# Side-chain requirements of a minibinder against a DUF1987 domain

A binder for a helical surface that mixes hydrocarbon with charge must cover nonpolar side chains without leaving their polar neighbours deprived of both water and a partner. The DUF1987 domain-containing protein from a Bacteroidota bacterium poses this problem, with methionine, leucine and isoleucine lying among arginine, glutamate and histidine. The starting design, an 82-residue minibinder, meets this surface mainly with its strands and a helix. The structures and every effect on binding described here are computational predictions, and none is an experimental measurement.

Target sequence: MDVLKIEPTRHKAGVLLDPDNHYIEFTGFSLPEDAMAFFLPIINWLYEYSNHCKEYIAQGVHLKVNFKLSYYNSASYRAFLEMFHIFAKMQREGLKVTINWYYEAMDSSMQEGGKDLSDIAKIDINLIEIPEKHP

Starting binder sequence: MKKSRRVKLNLSHPVSYFRFFWKDGGGKTVPLFADISNDGEDDEYDISFYAYDDNGVSEVDVSEISEEIFEQVIDAARERYQ

Here is the predicted structure of the unmutated complex.
Amino acid sequence: MDVLKIEPTRHKAGVLLDPDNHYIEFTGFSLPEDAMAFFLPIINWLYEYSNHCKEYIAQGVHLKVNFKLSYYNSASYRAFLEMFHIFAKMQREGLKVTINWYYEAMDSSMQEGGKDLSDIAKIDINLIEIPEKHP
Amino acid sequence: MKKSRRVKLNLSHPVSYFRFFWKDGGGKTVPLFADISNDGEDDEYDISFYAYDDNGVSEVDVSEISEEIFEQVIDAARERYQ
Repeated sequence: MDVLKIEPTRHKAGVLLDPDNHYIEFTGFSLPEDAMAFFLPIINWLYEYSNHCKEYIAQGVHLKVNFKLSYYNSASYRAFLEMFHIFAKMQREGLKVTINWYYEAMDSSMQEGGKDLSDIAKIDINLIEIPEKHP
Repeated sequence: MKKSRRVKLNLSHPVSYFRFFWKDGGGKTVPLFADISNDGEDDEYDISFYAYDDNGVSEVDVSEISEEIFEQVIDAARERYQ
């Protein structure tokens, strides 16, 4: 599988999907104008990654996922929820999966968003508070 | 183009995506994504479809989608959220 990397803009999240290091990262602001065009390639990549789940389990792989978002819209939330379902399925099959969800101090909406995704998809996450950058 | 089909479902969450593989009009097998959505007003959901190929993501006329795929989408949604 190839690395998928998207540089952040004011409206598109930064994305790193690294299959050989088993690392996934989302950064910045996520409000793409065409959500399907932005997210379906990413979701498709995750489906393809999940097809190797049994091989990864046998190898002792630990998938690490970092959500370092400052903002996301409702279309992005839908995409993240599908990703969480994919992560949860791999974890139920036996893959070690760690999801870190970062939120700025006093950003209760971001904190609640991570908790909601975790509850709906039935996968535990680490909620990580970071200092507010621009008070 | 017919963009969606409305179906009656009893789901605990108003949104889902599902991936399938589908033969397009040119005979090529590509990823197909079902998008299930409800605006929260009733128990009726819109199912629409997007294909992903070398030209990117495009919306698919639901008349091109077999009843088998619709059944699989409905079954998957019920398993996840019912």

Each mutant carries one substitution in the binder and is compared with the baseline, the best design up to that point.

1. Arginine 80 to lysine alters a residue on the binder's helix that forms a salt bridge with target Glu82 and rests against His85. Predicted affinity decreases, and the starting design remains the baseline. Lysine keeps both interactions, but contacts shift elsewhere: binder Tyr17 gains target Leu40, Ile43 and Ala79, while binder Val15, Pro31 and Val57 lose target Arg78, Asn44 and Pro41, respectively. Positive charge alone seems insufficient, and arginine's longer reach may help to seat the binder.

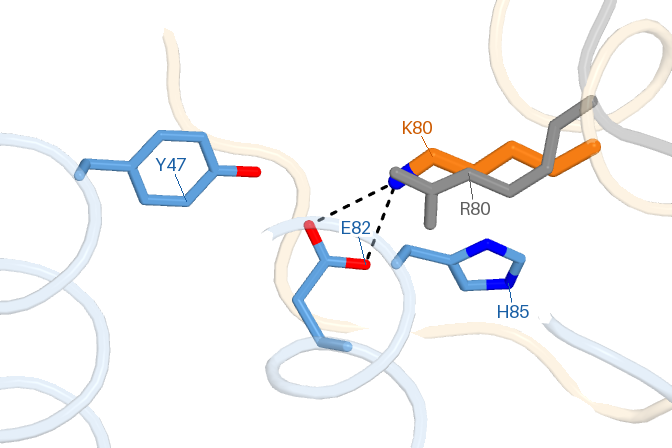
Arginine 80 to lysine, with the old side chain in gray, the new one in orange, and target Tyr47, Glu82 and His85 in blue. Only one of the repeated predictions is pictured each time, with dashes for its possible hydrogen bonds; a bond that most other predictions lack is treated as absent in the text.

2. Tyrosine 17 to phenylalanine removes the hydroxyl from a second-strand ring that contacts target Met36, Arg78 and Glu82. The mutant ranks higher and becomes the baseline. Phenylalanine touches the same residues, so the ring apparently suffices. The hydroxyl, which has no modelled hydrogen bond to the target, may cost some desolvation and return little.

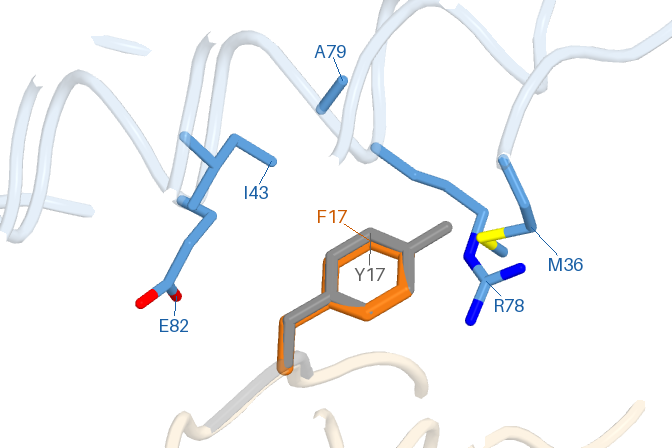
Tyrosine 17 to phenylalanine, with target Met36, Ile43, Arg78, Ala79 and Glu82.

3. Histidine 13 to tyrosine enlarges a loop residue that lies against target Ile120. Predicted affinity is essentially unchanged, and histidine stays. Tyrosine reaches target Leu81 as well as Ile120, but the added contact brings no evident advantage.

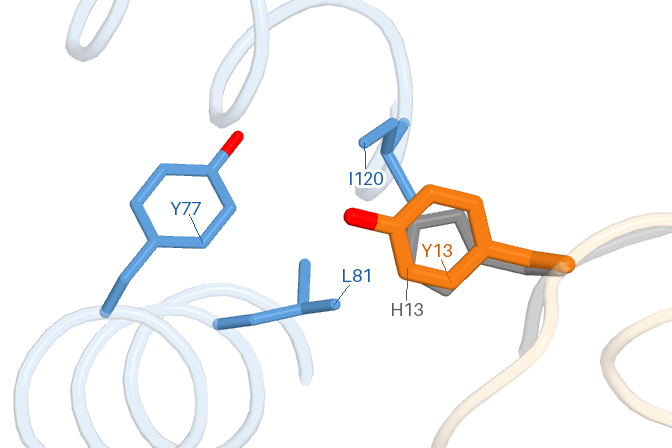
Histidine 13 to tyrosine, with target Tyr77, Leu81 and Ile120.

4. Isoleucine 36 to threonine places a smaller, more polar residue at a third-strand position that only grazes target Arg78. The mutant ranks about level with the baseline and is not retained. Threonine is equally peripheral, which probably explains the indifference.

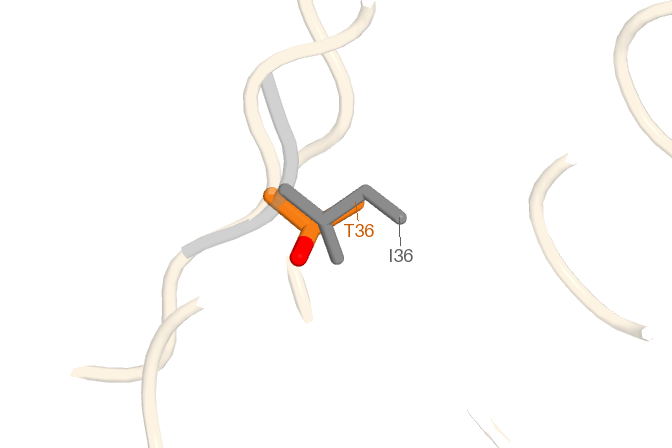
Isoleucine 36 to threonine, with no target residue near enough to be drawn.

5. Aspartate 35 to tyrosine, also on the third strand, replaces a carboxylate that forms a salt bridge with target Arg78. The substitution is predicted to improve binding and is carried forward. Tyrosine hydrogen-bonds to Arg78 and also lies against target Met36. It probably suits this mixed patch because it gives the arginine a polar partner while covering nonpolar surface that aspartate leaves unused.

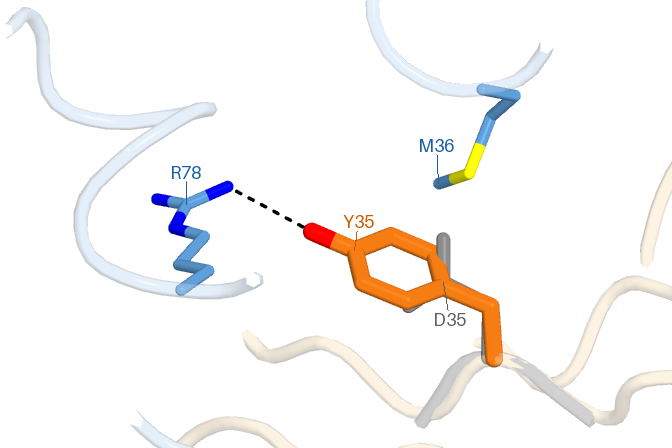
Aspartate 35 to tyrosine, with target Met36 and Arg78.

6. Aspartate 39 to glutamate lengthens an acidic loop residue that has no persistent contact with the target. The ranking hardly moves, and the baseline stands. Glutamate finds no lasting partner either, consistent with a position outside the interface.

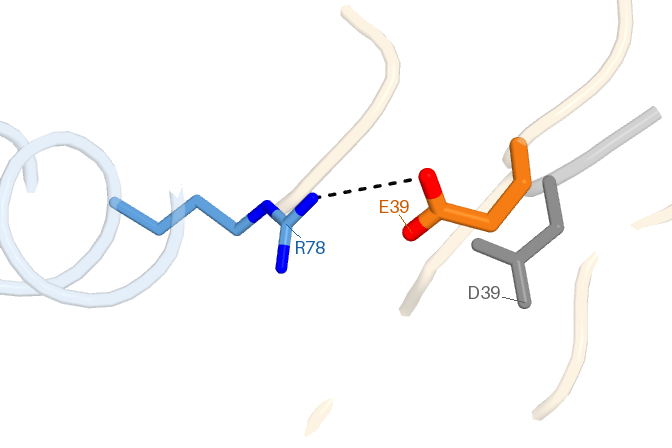
Aspartate 39 to glutamate, with target Arg78.

7. Phenylalanine 33 to tryptophan expands a third-strand ring seated among target Leu40, Ile43, Asn44 and Tyr47. Predicted affinity decreases sharply, so phenylalanine is kept. Tryptophan has the same neighbours, but binder Phe17 exchanges target Arg78 for Ile43, and binder Pro31 and Tyr81 lose target Asn44 and Ile120, respectively. These scattered changes suggest that the bulkier indole is accommodated only by disturbing the wider interface.

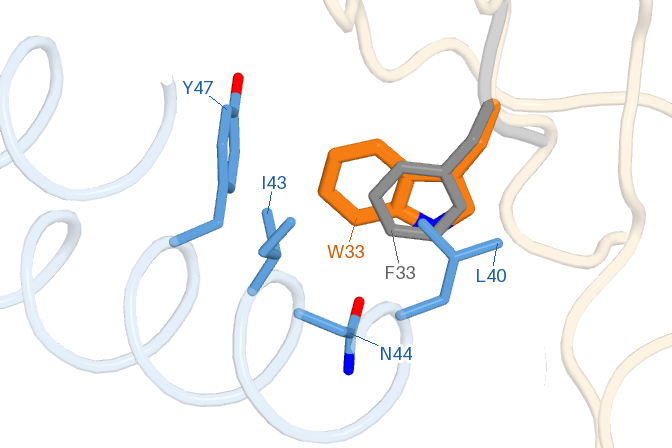
Phenylalanine 33 to tryptophan, with target Leu40, Ile43, Asn44 and Tyr47.

8. Phenylalanine 33 to methionine offers a flexible chain to the same patch of target Leu40, Ile43, Asn44 and Tyr47. This mutant ranks lower and is set aside. Methionine retains the aliphatic partners but loses Asn44 and Tyr47. Together with the tryptophan result, this implies that the site prefers the size and flat shape of a phenyl ring, beyond hydrophobicity alone.

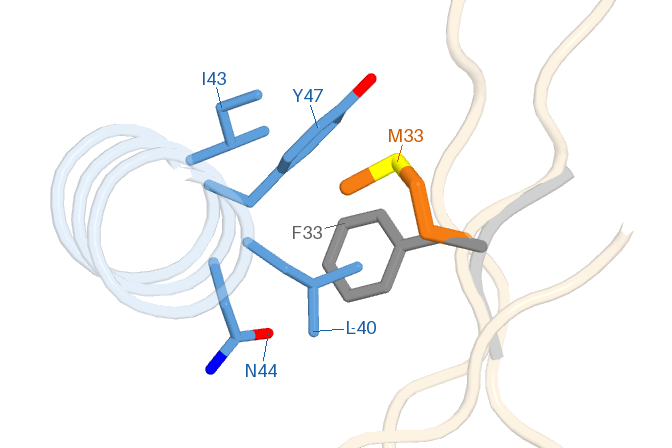
Phenylalanine 33 to methionine, with target Leu40, Ile43, Asn44 and Tyr47.

9. Phenylalanine 18 to leucine changes a second-strand residue in marginal contact with target Tyr47. The substitution is predicted to impair binding and is dropped. Leucine makes similarly faint contact, so the interface does not explain the loss. The ring may instead support the binder's own fold.

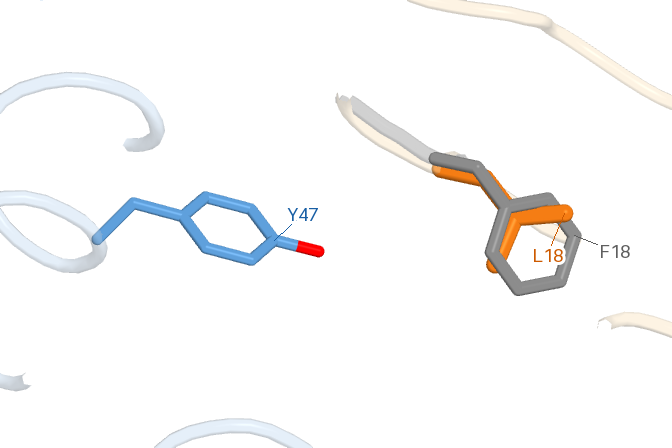
Phenylalanine 18 to leucine, with target Tyr47.

10. Tyrosine 35 to valine shortens the residue that covers target Met36 and hydrogen-bonds to Arg78. Predicted affinity decreases, leaving tyrosine in place. Valine only brushes Met36 and its side chain cannot form the hydrogen bond, although binder Phe17 gains contact with target Ile43. The comparison with both aspartate and valine suggests that this position benefits from combining nonpolar reach with a polar tip.

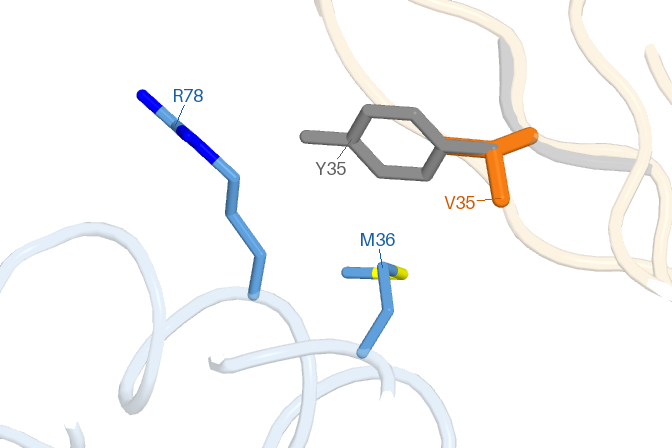
Tyrosine 35 to valine, with target Met36 and Arg78.

11. Tyrosine 81 to phenylalanine deletes the hydroxyl of a helix residue that hydrogen-bonds to target His85 and sits against both His85 and Ile120. The mutant ranks far lower and is discarded. Only a glancing contact with His85 survives, so the hydrogen bond probably also holds the ring in its packing position. The same chemical change is favorable at binder position 17, where the hydroxyl has no such partner on the target.

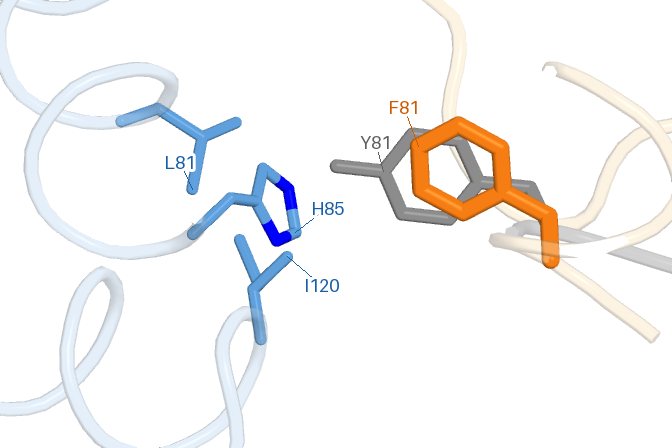
Tyrosine 81 to phenylalanine, with target Leu81, His85 and Ile120.

12. Histidine 13 to glutamine exchanges the ring beside target Ile120 for a flexible amide. No appreciable change in binding is predicted, and the baseline keeps histidine. Glutamine still contacts Ile120, which suggests that this loop position does not require an aromatic ring.

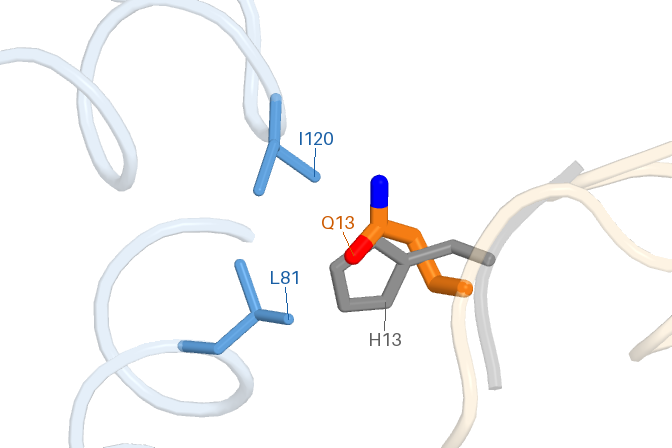
Histidine 13 to glutamine, with target Leu81 and Ile120.

13. Valine 15 to phenylalanine adds bulk to a second-strand position that touches target Arg78. Predicted affinity increases, and this mutant becomes the baseline. The ring keeps Arg78 and extends to target Tyr77 and Leu81. The gain plausibly comes from burying hydrophobic surface that lies beyond the reach of valine.

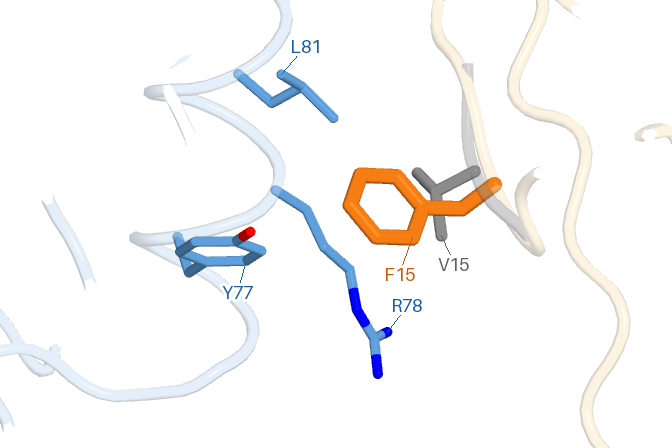
Valine 15 to phenylalanine, with target Tyr77, Arg78 and Leu81.

14. Valine 57 to leucine lengthens a fifth-strand side chain that meets target Met36, Ala37, Leu40 and Pro41. The substitution is predicted to impair binding severely, and valine is retained. Leucine contacts Met36 and Leu40 but loses Ala37 and Pro41. Valine branches closer to the backbone, and that compact shape probably complements this stretch of helix in a way that leucine cannot.

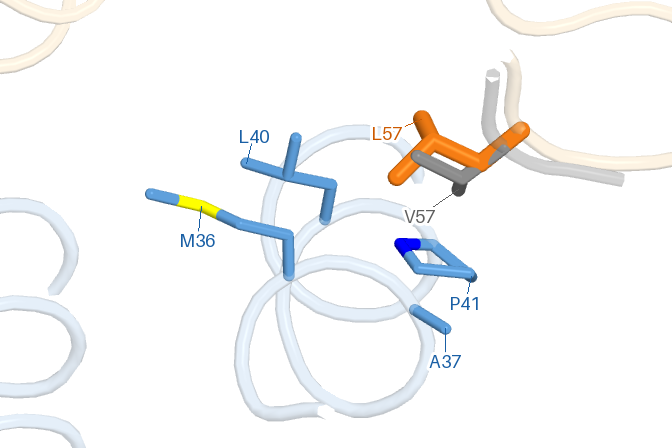
Valine 57 to leucine, with target Met36, Ala37, Leu40 and Pro41.

15. Serine 16 to asparagine enlarges a small second-strand residue that lightly touches target Glu82. The mutant falls far below the baseline in rank and is not kept. Asparagine makes only slight contact with target Glu82 and His85, which does not account for so large an effect. Local crowding or asparagine's poorer suitability for strands may contribute, but both explanations are conjectural.

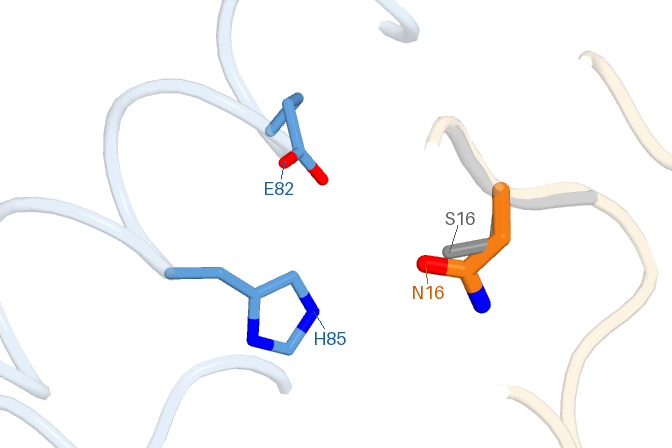
Serine 16 to asparagine, with target Glu82 and His85.

16. Histidine 13 to alanine truncates the loop residue, which in the current baseline contacts both target Leu81 and Ile120. Predicted affinity decreases, so histidine again remains. Alanine maintains no stable contact with the target. Since tyrosine and glutamine are tolerated in earlier baselines, the position seems to need enough length to reach Ile120 more than any particular functional group.

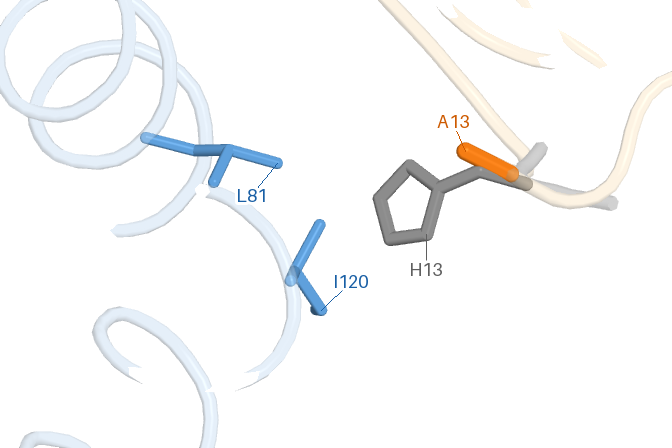
Histidine 13 to alanine, with target Leu81 and Ile120.

17. Tyrosine 50 to tryptophan widens a fourth-strand ring lying over target Met36 and Leu40. The two designs rank about equally, and tyrosine stays. Tryptophan engages the same residues, so this position apparently has room for an indole, unlike binder position 33, but gains nothing from it.

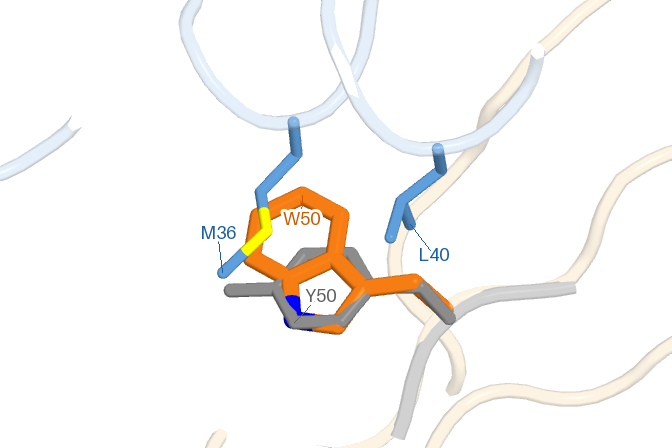
Tyrosine 50 to tryptophan, with target Met36 and Leu40.

The best design overall is mutant 13, which combines tyrosine 17 to phenylalanine, aspartate 35 to tyrosine and valine 15 to phenylalanine. It ranks far higher than the starting design, and its interface is predicted with confidence.

Final binder sequence: MKKSRRVKLNLSHPFSFFRFFWKDGGGKTVPLFAYISNDGEDDEYDISFYAYDDNGVSEVDVSEISEEIFEQVIDAARERYQ

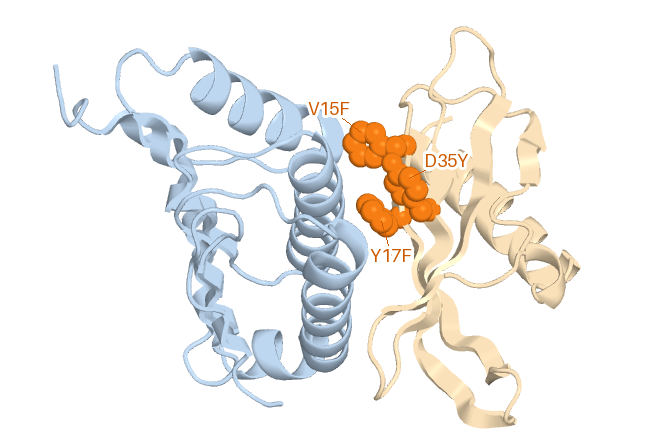
The whole final complex, with the target in pale blue, the binder in pale orange, and side chains that differ from the start as orange spheres.

The predictions favor a binder that covers this target's helices with nonpolar side chains of closely matched size. Binder Phe15 spans target Tyr77, Arg78 and Leu81, while binder Phe17 lies among target Met36, Leu40, Arg78 and Glu82. Around target Leu40, the preferred binder residues are phenylalanine at position 33 and compact valine at 57. There is more latitude at binder position 50, which accepts tyrosine or tryptophan, and at 13, where histidine, tyrosine and glutamine all reach target Ile120.

Polar groups are favored where they have a partner: binder Tyr35 with target Arg78, binder Tyr81 with target His85, and binder Arg80 with target Glu82. Binder Arg19 also pairs with target Asn44 and Glu48, and binder Pro31 and Tyr52 add packing near Asn44, although these positions are not varied here.

The largest predicted penalties come from enlarging binder Phe33, Val57 or Ser16 and from removing the hydroxyl of Tyr81. The predictions also disfavor alanine at binder position 13, leucine at 18, methionine at 33, valine at 35 and lysine at 80. Several of these substitutions look conservative, so chemical similarity is an unreliable guide at this site, and each side chain is better judged by the space and the partners that the target offers it.